# Reshaping an antibody interface against an Actinoplanes kinase

The target was a serine/threonine protein kinase from Actinoplanes, possibly a single domain of it. Its site combined strands and adjoining loops, presenting aromatic, small hydrophobic and acidic side chains.

Target sequence: MQQIEITHEGVSVTSRSDPLMSLFGTEMRPGVTDVVNLPWAEITRITLTRFDVPPGYPRSTSLEIDVAWGEYVTVHEDAEGFAAAVRELCRLSGRPITEDGPIWPAPDGS

Starting antibody Fv: VH: EVQLQQSGAELVRPGALVKLSCKASGFTFTDYFMHWVKQRPEQGLEWIGRIDPYYGEAIYDPKFQGKASITADTSSNTAYLQLSSLTSEDTAVYYCARALGIFTKNTMAYWGQGTSVTVSS VL: DIQMTQSPASLSVSVGETVTITCRASENINKALAWYQQKQGKSPQLLVYAASKLADGVPSRFSGSGSGTQYSLKINSLQSEDFGNYYCQHKKSRDSLTFGGGTKLEIK

Co-folded model of the target and the binder:
């Protein structure tokens, strides 16, 4: 399960996995929470990507957040806050909401 | 605890096909890239490719395009490497490796024990 | 595609010495580089990522440095368990990775 939030400082992405519990209430696997807080200065571009998945999966959309030090963060469309984040990114960049393509930073950026 | 358990050694004939497995435990399988790495005897490491198990999307080094097929089964938390048209050049140890983190996708922090494949003519 | 050169290919040193292993890229890779150790008969292990970040559990005698096109792994005060092979790794293209040719570190 993922969560994305647009903040004043940048983009916050959280990934959570709950503990795996037995039928008797004992913990079989611990939960994990991973949080990245990406300041605007570390983000080089954000792209809305649609792609076809293997047979048996619906076509899906993701946010791809390119980071200056050679990694990138992928946020799946079922993430909590995804639609709100897309709207806010487009508002901040002055770009129209589209099905795919660049959504941040502002065009003709410099 | 993150664990990657690879399938047992394979002895195969040239021209055959082999499918290696890497069973994951201790983490959410669909959150992390899974990489495959080849090491020929007395040689260095070669990156074969990786899969995003969430989307089932695999990408390969050009040297392995057409040779390797990487898949994932999210119901069994298992990644697979299939090698086709085997030759003596495919004799190697094959490792699976999980990305360090959700956001450090290209850093291989957790490695399986390796599967030896021997192609004997 | 980005080309990488790892040097030296082998090195014979004594316990207690300080060693530097180098990787050079054909273009700026902006610190997108990792270092791995592989002891004989074992799986590789991550030492350093993002050029200089030490992986959890790695002794502080290991350090990574560099920027632009040149990167180094330094091992201070070698221990007997440090002998083996060392590999740098970087992205070859946007979604493709490659390893350096490796450095065999042997006891003198």
């Amino acid at each position: 399960m993922q969560q994305i939030e647009i903040t004043h400082e940048g983009v916050s992405v959280t990934s959570r996995s709950d503990p795996l519990m037995s039928l008797f209430g004992t913990e079989m696997r611990p939960g994990v929470t991973d949080v990245v807080n990406l300041p605007w200065a570390e983000i080089t571009r954000i792209t809305l990507t649609r792609f076809d998945v293997p047979p048996g999966y619906p076509r899906s959309t993701s946010l791809e957040i390119d980071v200056a030090w050679g990694e990138y963060v992928t946020v799946h469309e079922d993430a909590e806050g995804f639609a709100a984040a897309v709207r806010e990114l487009c508002r901040l960049s002055g770009r129209p909401i589209t099905e795919d393509g660049p959504i941040w930073p502002a065009p003709d950026g410099s | 605890e993150v664990q990657l358990q690879q399938s047992g050694a394979e002895l195969v004939r040239p021209g055959a096909l082999v499918k290696l497995s890497c069973k994951a435990s201790g983490f959410t399988f669909t959150d992390y890239f899974m990489h495959w790495v080849k090491q020929r005897p007395e040689q260095g490491l070669e990156w074969i490719g990786r899969i995003d198990p969430y989307y089932g999307e695999a990408i390969y080094d050009p040297k392995f395009q057409g040779k390797a097929s990487i898949t994932a089964d999210t119901s069994s938390n298992t990644a697979y490497l299939q090698l086709s048209s085997l030759t003596s050049e495919d004799t190697a140890v094959y490792y699976c490796a999980r990305a360090l983190g959700i956001f450090t996708k290209n850093t291989m922090a957790y490695w399986g024990q390796g599967t030896s494949v021997t192609v004997s003519s | 595609d980005i080309q990488m050169t790892q040097s030296p290919a082998s090195l014979s040193v004594s316990v207690g010495e300080t060693v530097t292993i180098t990787c050079r890229a054909s273009e700026n890779i902006n610190k997108a580089l990792a270092w791995y150790q592989q002891k004989q008969g074992k799986s590789p292990q991550l030492l350093v990522y993002a050029a200089s970040k030490l992986a959890d559990g790695v002794p502080s005698r290991f350090s990574g440095s560099g920027s632009g096109t040149q990167y180094s792994l330094k091992i201070n005060s070698l221990q007997s368990e440090d002998f083996g092979n060392y590999y740098c790794q970087h992205k070859k293209s946007r979604d493709s990775l490659t390893f350096g040719g490796g450095t065999k570190l042997e006891i003198k």

All structures and outcomes here were computed, and no binding was measured. Numbering runs sequentially along each chain. Each design was made from the best so far, called the parent.

## 1. Heavy-chain Y54L and light-chain R94S

Heavy-chain Y54 lay against target H76 and hydrogen-bonded to D78, while light-chain R94 formed salt bridges with target E64 and D66. After both replacements, the binder was predicted to hold the target more loosely than the parent did. No reliable pose emerged, though losing polar partners for three carboxylates seemed a plausible cause.

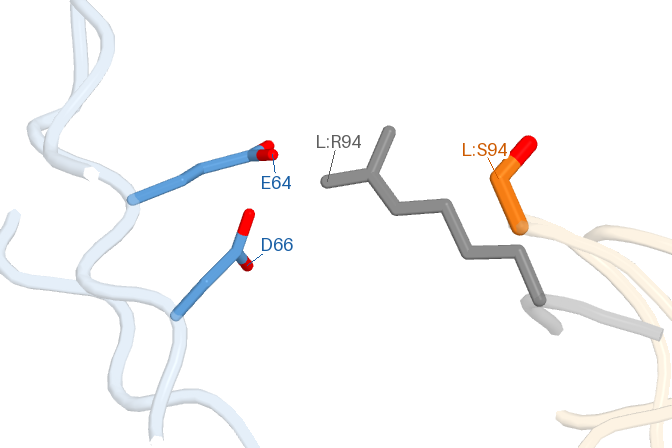
Light-chain R94S beside target E64 and D66, with the old side chain gray, the new one orange and target residues blue. The close-ups each come from a single predicted structure, whose polar contacts are dashed; some don't hold up in repeat predictions, and the text doesn't count them.

## 2. Heavy-chain D31N/Y55T

Heavy-chain D31 hydrogen-bonded to target S15, and heavy-chain Y55 rested on target F51 and H76, hydrogen-bonding to the latter. Compared with the parent, the pair produced looser predicted binding. The complex was too uncertain to interpret, but threonine may have been too small to cover the tyrosine's patch.

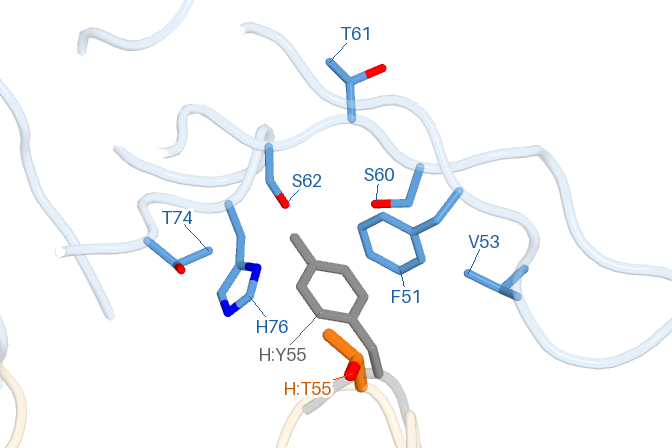
Heavy-chain Y55T near target F51 and H76.

## 3. Light-chain D95Y

The aspartate made a hydrogen bond to target Y72. With tyrosine in its place, modelled binding worsened. The new contacts could not be assigned, so added bulk and lost charge both remained possible explanations.

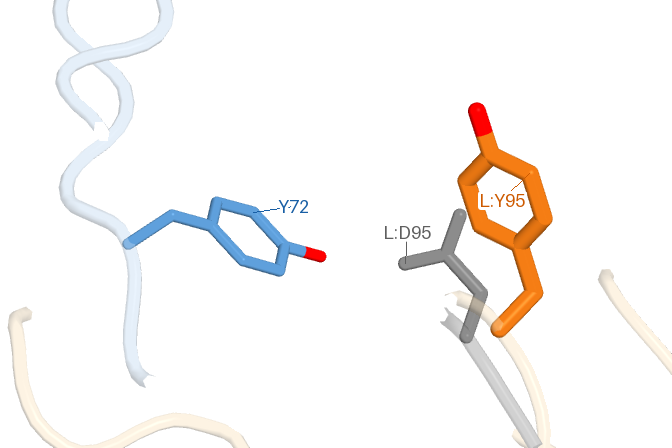
Light-chain D95Y beside target Y72.

## 4. Heavy-chain G26L/T28V

In CDR-H1, the glycine grazed target R29, and the threonine grazed target S17 and R29. After these replacements, the binder was predicted to hold on far more tightly, and this design became the parent.

The valine settled against target R29, while the leucine only brushed target M28, R29 and P30. Elsewhere, heavy-chain E57 gained contact with target F51, and heavy-chain I102 lost contact with target D34. Nonpolar packing along the arginine's aliphatic stem may have helped, though neither replacement was tested alone.

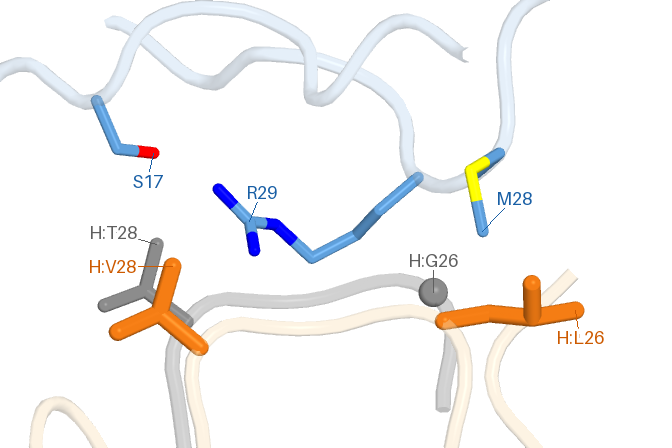
Heavy-chain G26L/T28V near target S17, M28 and R29.

## 5. Heavy-chain E57T and light-chain N30Y

Heavy-chain E57 lay against target F51, and light-chain N30 now only skimmed target A68 and W69. Together the replacements produced tighter computed binding than the parent's, and both were carried forward.

The threonine stayed on target F51, and the tyrosine met target W69. Heavy-chain Y54 gained a hydrogen bond to target R59, although heavy-chain N106 lost a backbone bond to target E71. The benefit could have come from the tryptophan contact or from removing a charge beside the phenylalanine.

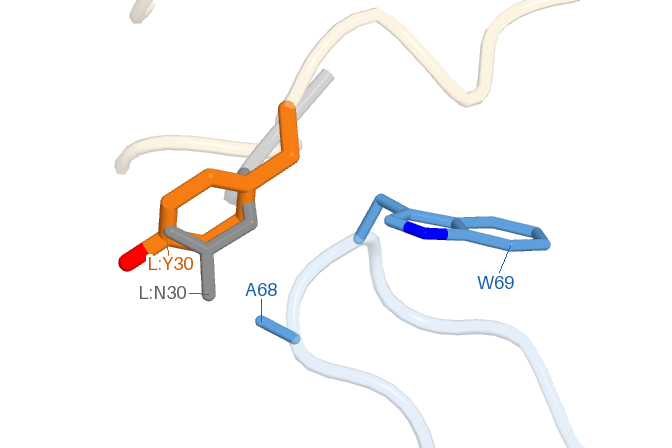
Light-chain N30Y beside target A68 and W69.

## 6. Heavy-chain I102P

This CDR-H3 isoleucine rested on target S15. With proline there, predicted binding improved, giving a new parent. The proline reached both target S15 and D34, and heavy-chain Y54 gained packing against target D78. The ring probably suited this strand surface and may also have stiffened the loop.

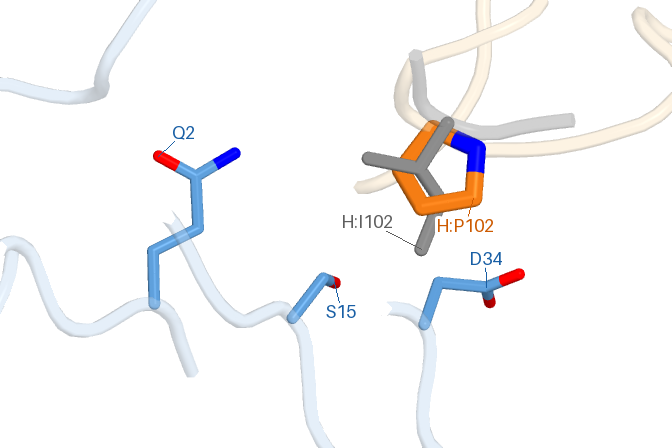
Heavy-chain I102P near target Q2, S15 and D34.

## 7. Heavy-chain T30S/Y55E

Heavy-chain T30 scarcely reached target H76. Heavy-chain Y55, in CDR-H2, was by now nestled among target F51, V53, R59, S60, T61, S62 and H76, hydrogen-bonding to the backbone of T61 and E77. After the replacements, the binder was expected to hold on far more loosely than the parent.

The serine made no lasting contact, and the glutamate kept only target F51 and H76. Losing the tyrosine's broad fit was the likelier cause.

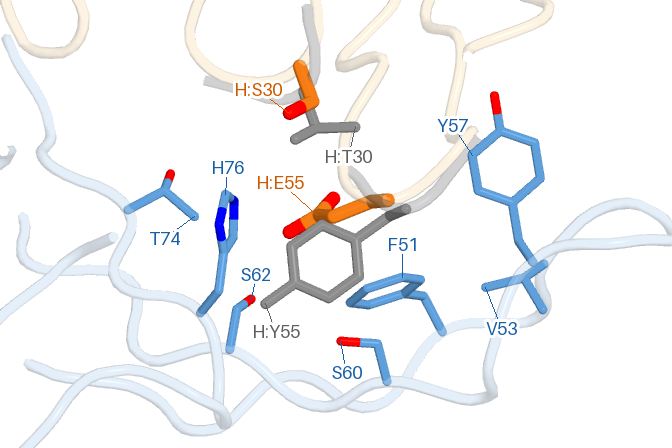
Heavy-chain T30S/Y55E with target F51, V53 and H76.

## 8. Light-chain R94W

This CDR-L3 arginine paired with target E64 and D66 and leaned on Y72, despite the nearby positive charge of target R45. Tryptophan produced looser modelled binding than the parent's. It found no stable contact, suggesting that the salt bridges had outweighed any repulsion and that bulk could not replace them.

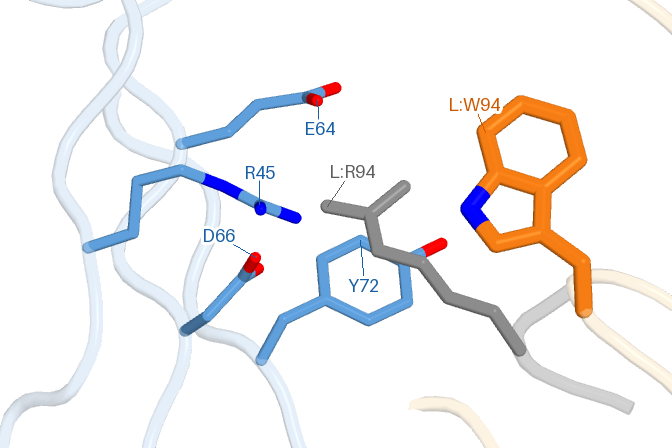
Light-chain R94W with target R45, E64, D66 and Y72.

## 9. Heavy-chain Y55G and light-chain Y30E

Heavy-chain Y55 filled the patch around target F51 and H76, and light-chain Y30 lay on target W69. With both replaced, computed binding worsened sharply.

The glycine had no steady contact, the glutamate merely brushed target A68 and W69, and heavy-chain Y54 lost its packing against target R59. Emptying the larger patch probably mattered most.

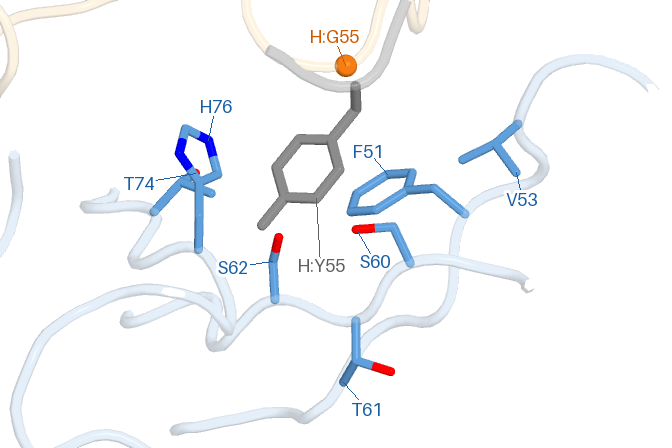
Heavy-chain Y55G near target F51, T61 and H76.

## 10. Heavy-chain Y54R/Y55E

Heavy-chain Y54 contacted target R59, H76 and D78, hydrogen-bonding to R59 and D78, while its neighbor occupied the target F51 patch. After the double replacement, the predicted hold was far looser than the parent's.

The arginine formed a salt bridge with target D78, and the glutamate hydrogen-bonded to target S62 and H76. These polar contacts apparently could not repay the lost aromatic packing and bonds to the target backbone.

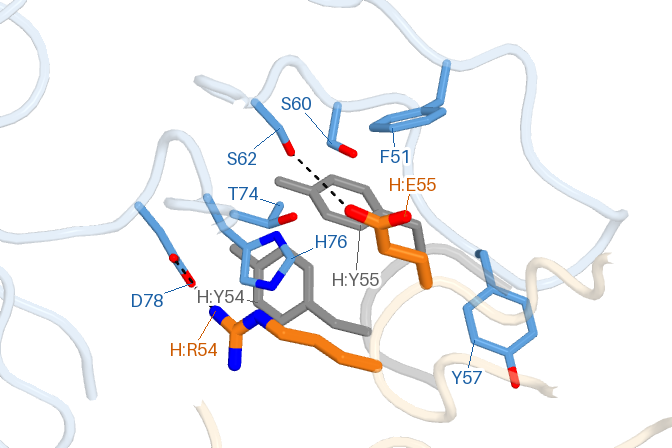
Heavy-chain Y54R/Y55E with target F51, S62, H76 and D78.

## 11. Heavy-chain K105T

This CDR-H3 lysine hydrogen-bonded to target T74. Threonine produced roughly equivalent predicted binding, and the parent was kept. The new residue made no persistent contact, and light-chain D95 lost its bond to target Y72. Neither bond seemed essential, so the setback in design 3 probably involved more than a lost hydrogen bond.

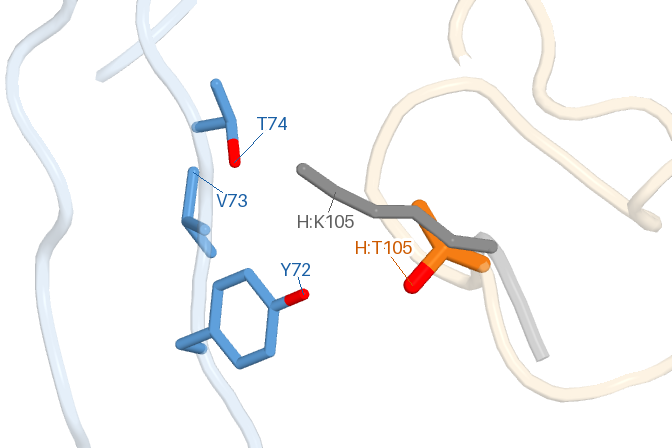
Heavy-chain K105T beside target Y72, V73 and T74.

## 12. Heavy-chain V28I/Y55R

In this parent, heavy-chain V28 only grazed target S17 and R29, whereas heavy-chain Y55 was extensively engaged around target F51. With the two replacements, modelled binding worsened greatly.

The isoleucine sat more firmly on target S17 and R29, but the arginine managed only packing against target F51 and a hydrogen bond to S62. Heavy-chain Y54 and T57 also lost packing, suggesting that the tyrosine had helped seat the whole loop.

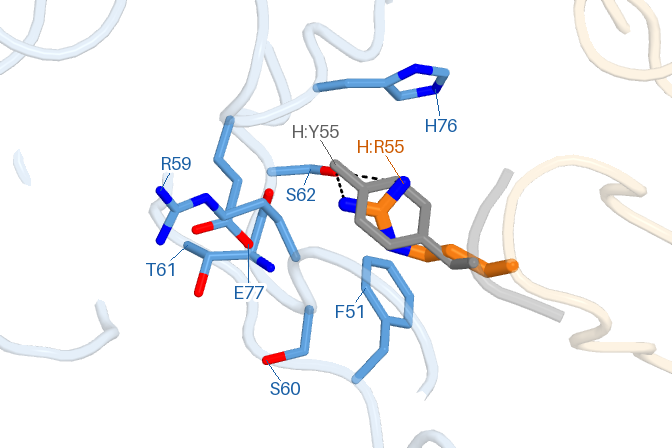
Heavy-chain Y55R near target F51, R59, S62 and H76.

## 13. Light-chain Y30F

The tyrosine rested against target W69. After the replacement, the binder was predicted to hold on about as tightly as the parent, which was retained. Phenylalanine made the same contact, so the hydroxyl appeared dispensable.

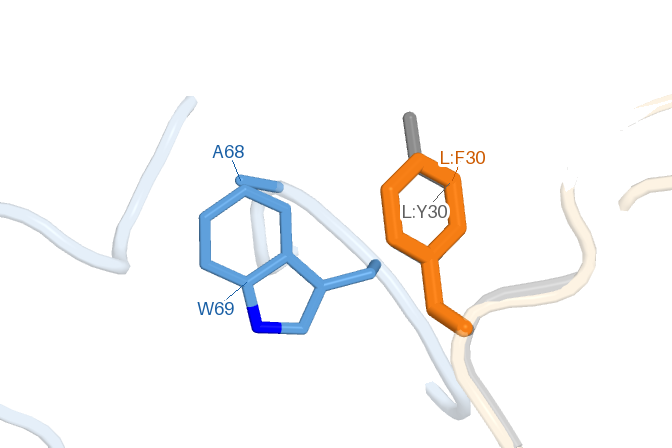
Light-chain Y30F beside target A68 and W69.

## 14. Heavy-chain Y54W and light-chain R94Y

Heavy-chain Y54 engaged target R59, H76 and D78, and light-chain R94 bridged target E64 and D66. Compared with the parent, the pair produced far looser computed binding.

The tryptophan lay on target H76 and D78 without the old hydrogen bonds. The new tyrosine touched and hydrogen-bonded to target D66 but could not form salt bridges. Both sites probably needed polar matching as well as packing, though their shares could not be separated.

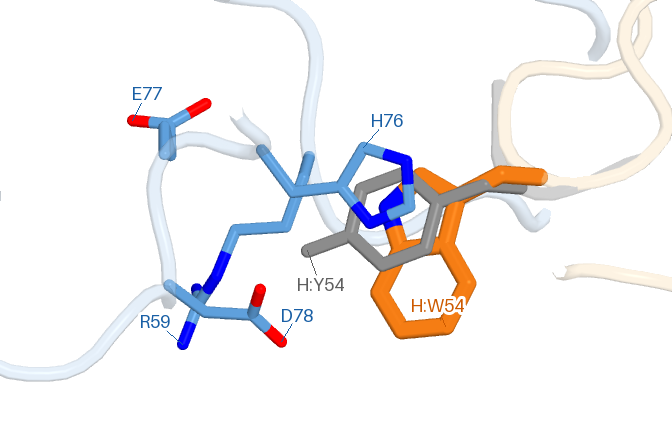
Heavy-chain Y54W with target R59, H76, E77 and D78.

## 15. Light-chain Y30S

This replacement removed the ring that lay on target W69. Predicted binding held about level, and the parent stayed. Even serine contacted the tryptophan, suggesting that an aromatic ring was unnecessary here and was unlikely by itself to explain the gain in design 5.

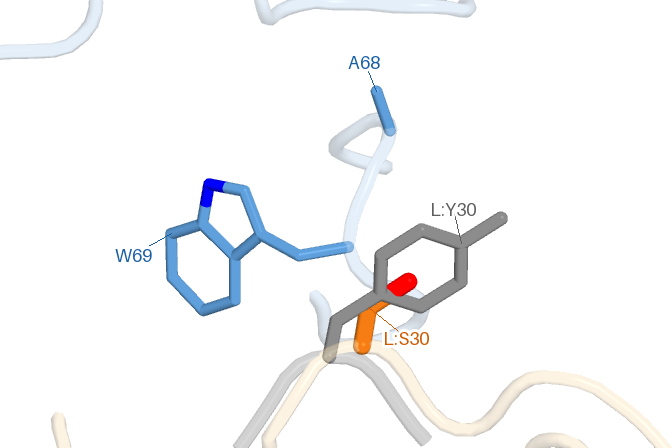
Light-chain Y30S beside target A68 and W69.

## 16. Heavy-chain L26F/Y55N

Heavy-chain L26 brushed target M28 and R29, while heavy-chain Y55 spanned target F51 and H76 and bonded to the nearby backbone. After these replacements, the binder was expected to hold on far more loosely than the parent.

The phenylalanine just reached target R29, and the asparagine made only glancing contacts around target F51 and H76. Most likely the short amide could not fill the tyrosine's space.

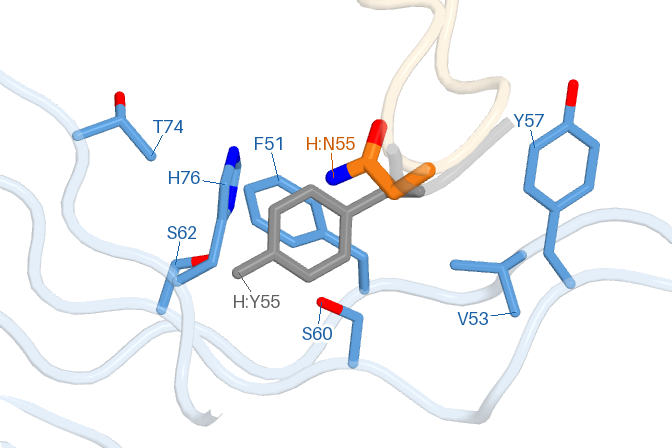
Heavy-chain Y55N near target F51, V53, Y57 and H76.

## The final design and what the target wants

The best overall was design 6, carrying heavy-chain G26L/T28V/E57T/I102P and light-chain N30Y. It was predicted to bind far better than the start, with a confidently modelled interface.

Final sequence: VH: EVQLQQSGAELVRPGALVKLSCKASLFVFTDYFMHWVKQRPEQGLEWIGRIDPYYGTAIYDPKFQGKASITADTSSNTAYLQLSSLTSEDTAVYYCARALGPFTKNTMAYWGQGTSVTVSS VL: DIQMTQSPASLSVSVGETVTITCRASENIYKALAWYQQKQGKSPQLLVYAASKLADGVPSRFSGSGSGTQYSLKINSLQSEDFGNYYCQHKKSRDSLTFGGGTKLEIK

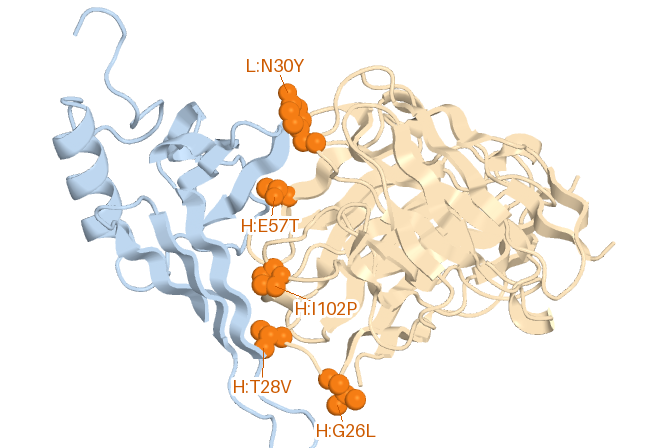
The whole final complex, with the target pale blue, the binder pale orange and side chains that differ from the start as orange spheres.

The predictions favored tyrosines at heavy-chain 54 and 55, combining ring packing with hydrogen bonds around target F51, R59, H76 and D78. Every design that replaced either fared worse, though each carried two replacements. They also favored light-chain R94 opposite target E64 and D66, and aspartate over tyrosine at light-chain 95.

On the strands, the predictions preferred proline to isoleucine at heavy-chain 102, beside heavy-chain F103, which covered target V13, V36 and V73 and was never varied. The nonpolar pair at heavy-chain 26 and 28 was favored near target R29, as was threonine at heavy-chain 57 together with light-chain N30Y. Light-chain 30 also accepted phenylalanine or serine, and heavy-chain 105 tolerated threonine. The changes to avoid, on these predictions, were shrinking or charging the CDR-H2 tyrosines and trading matched polar contacts for aromatic bulk.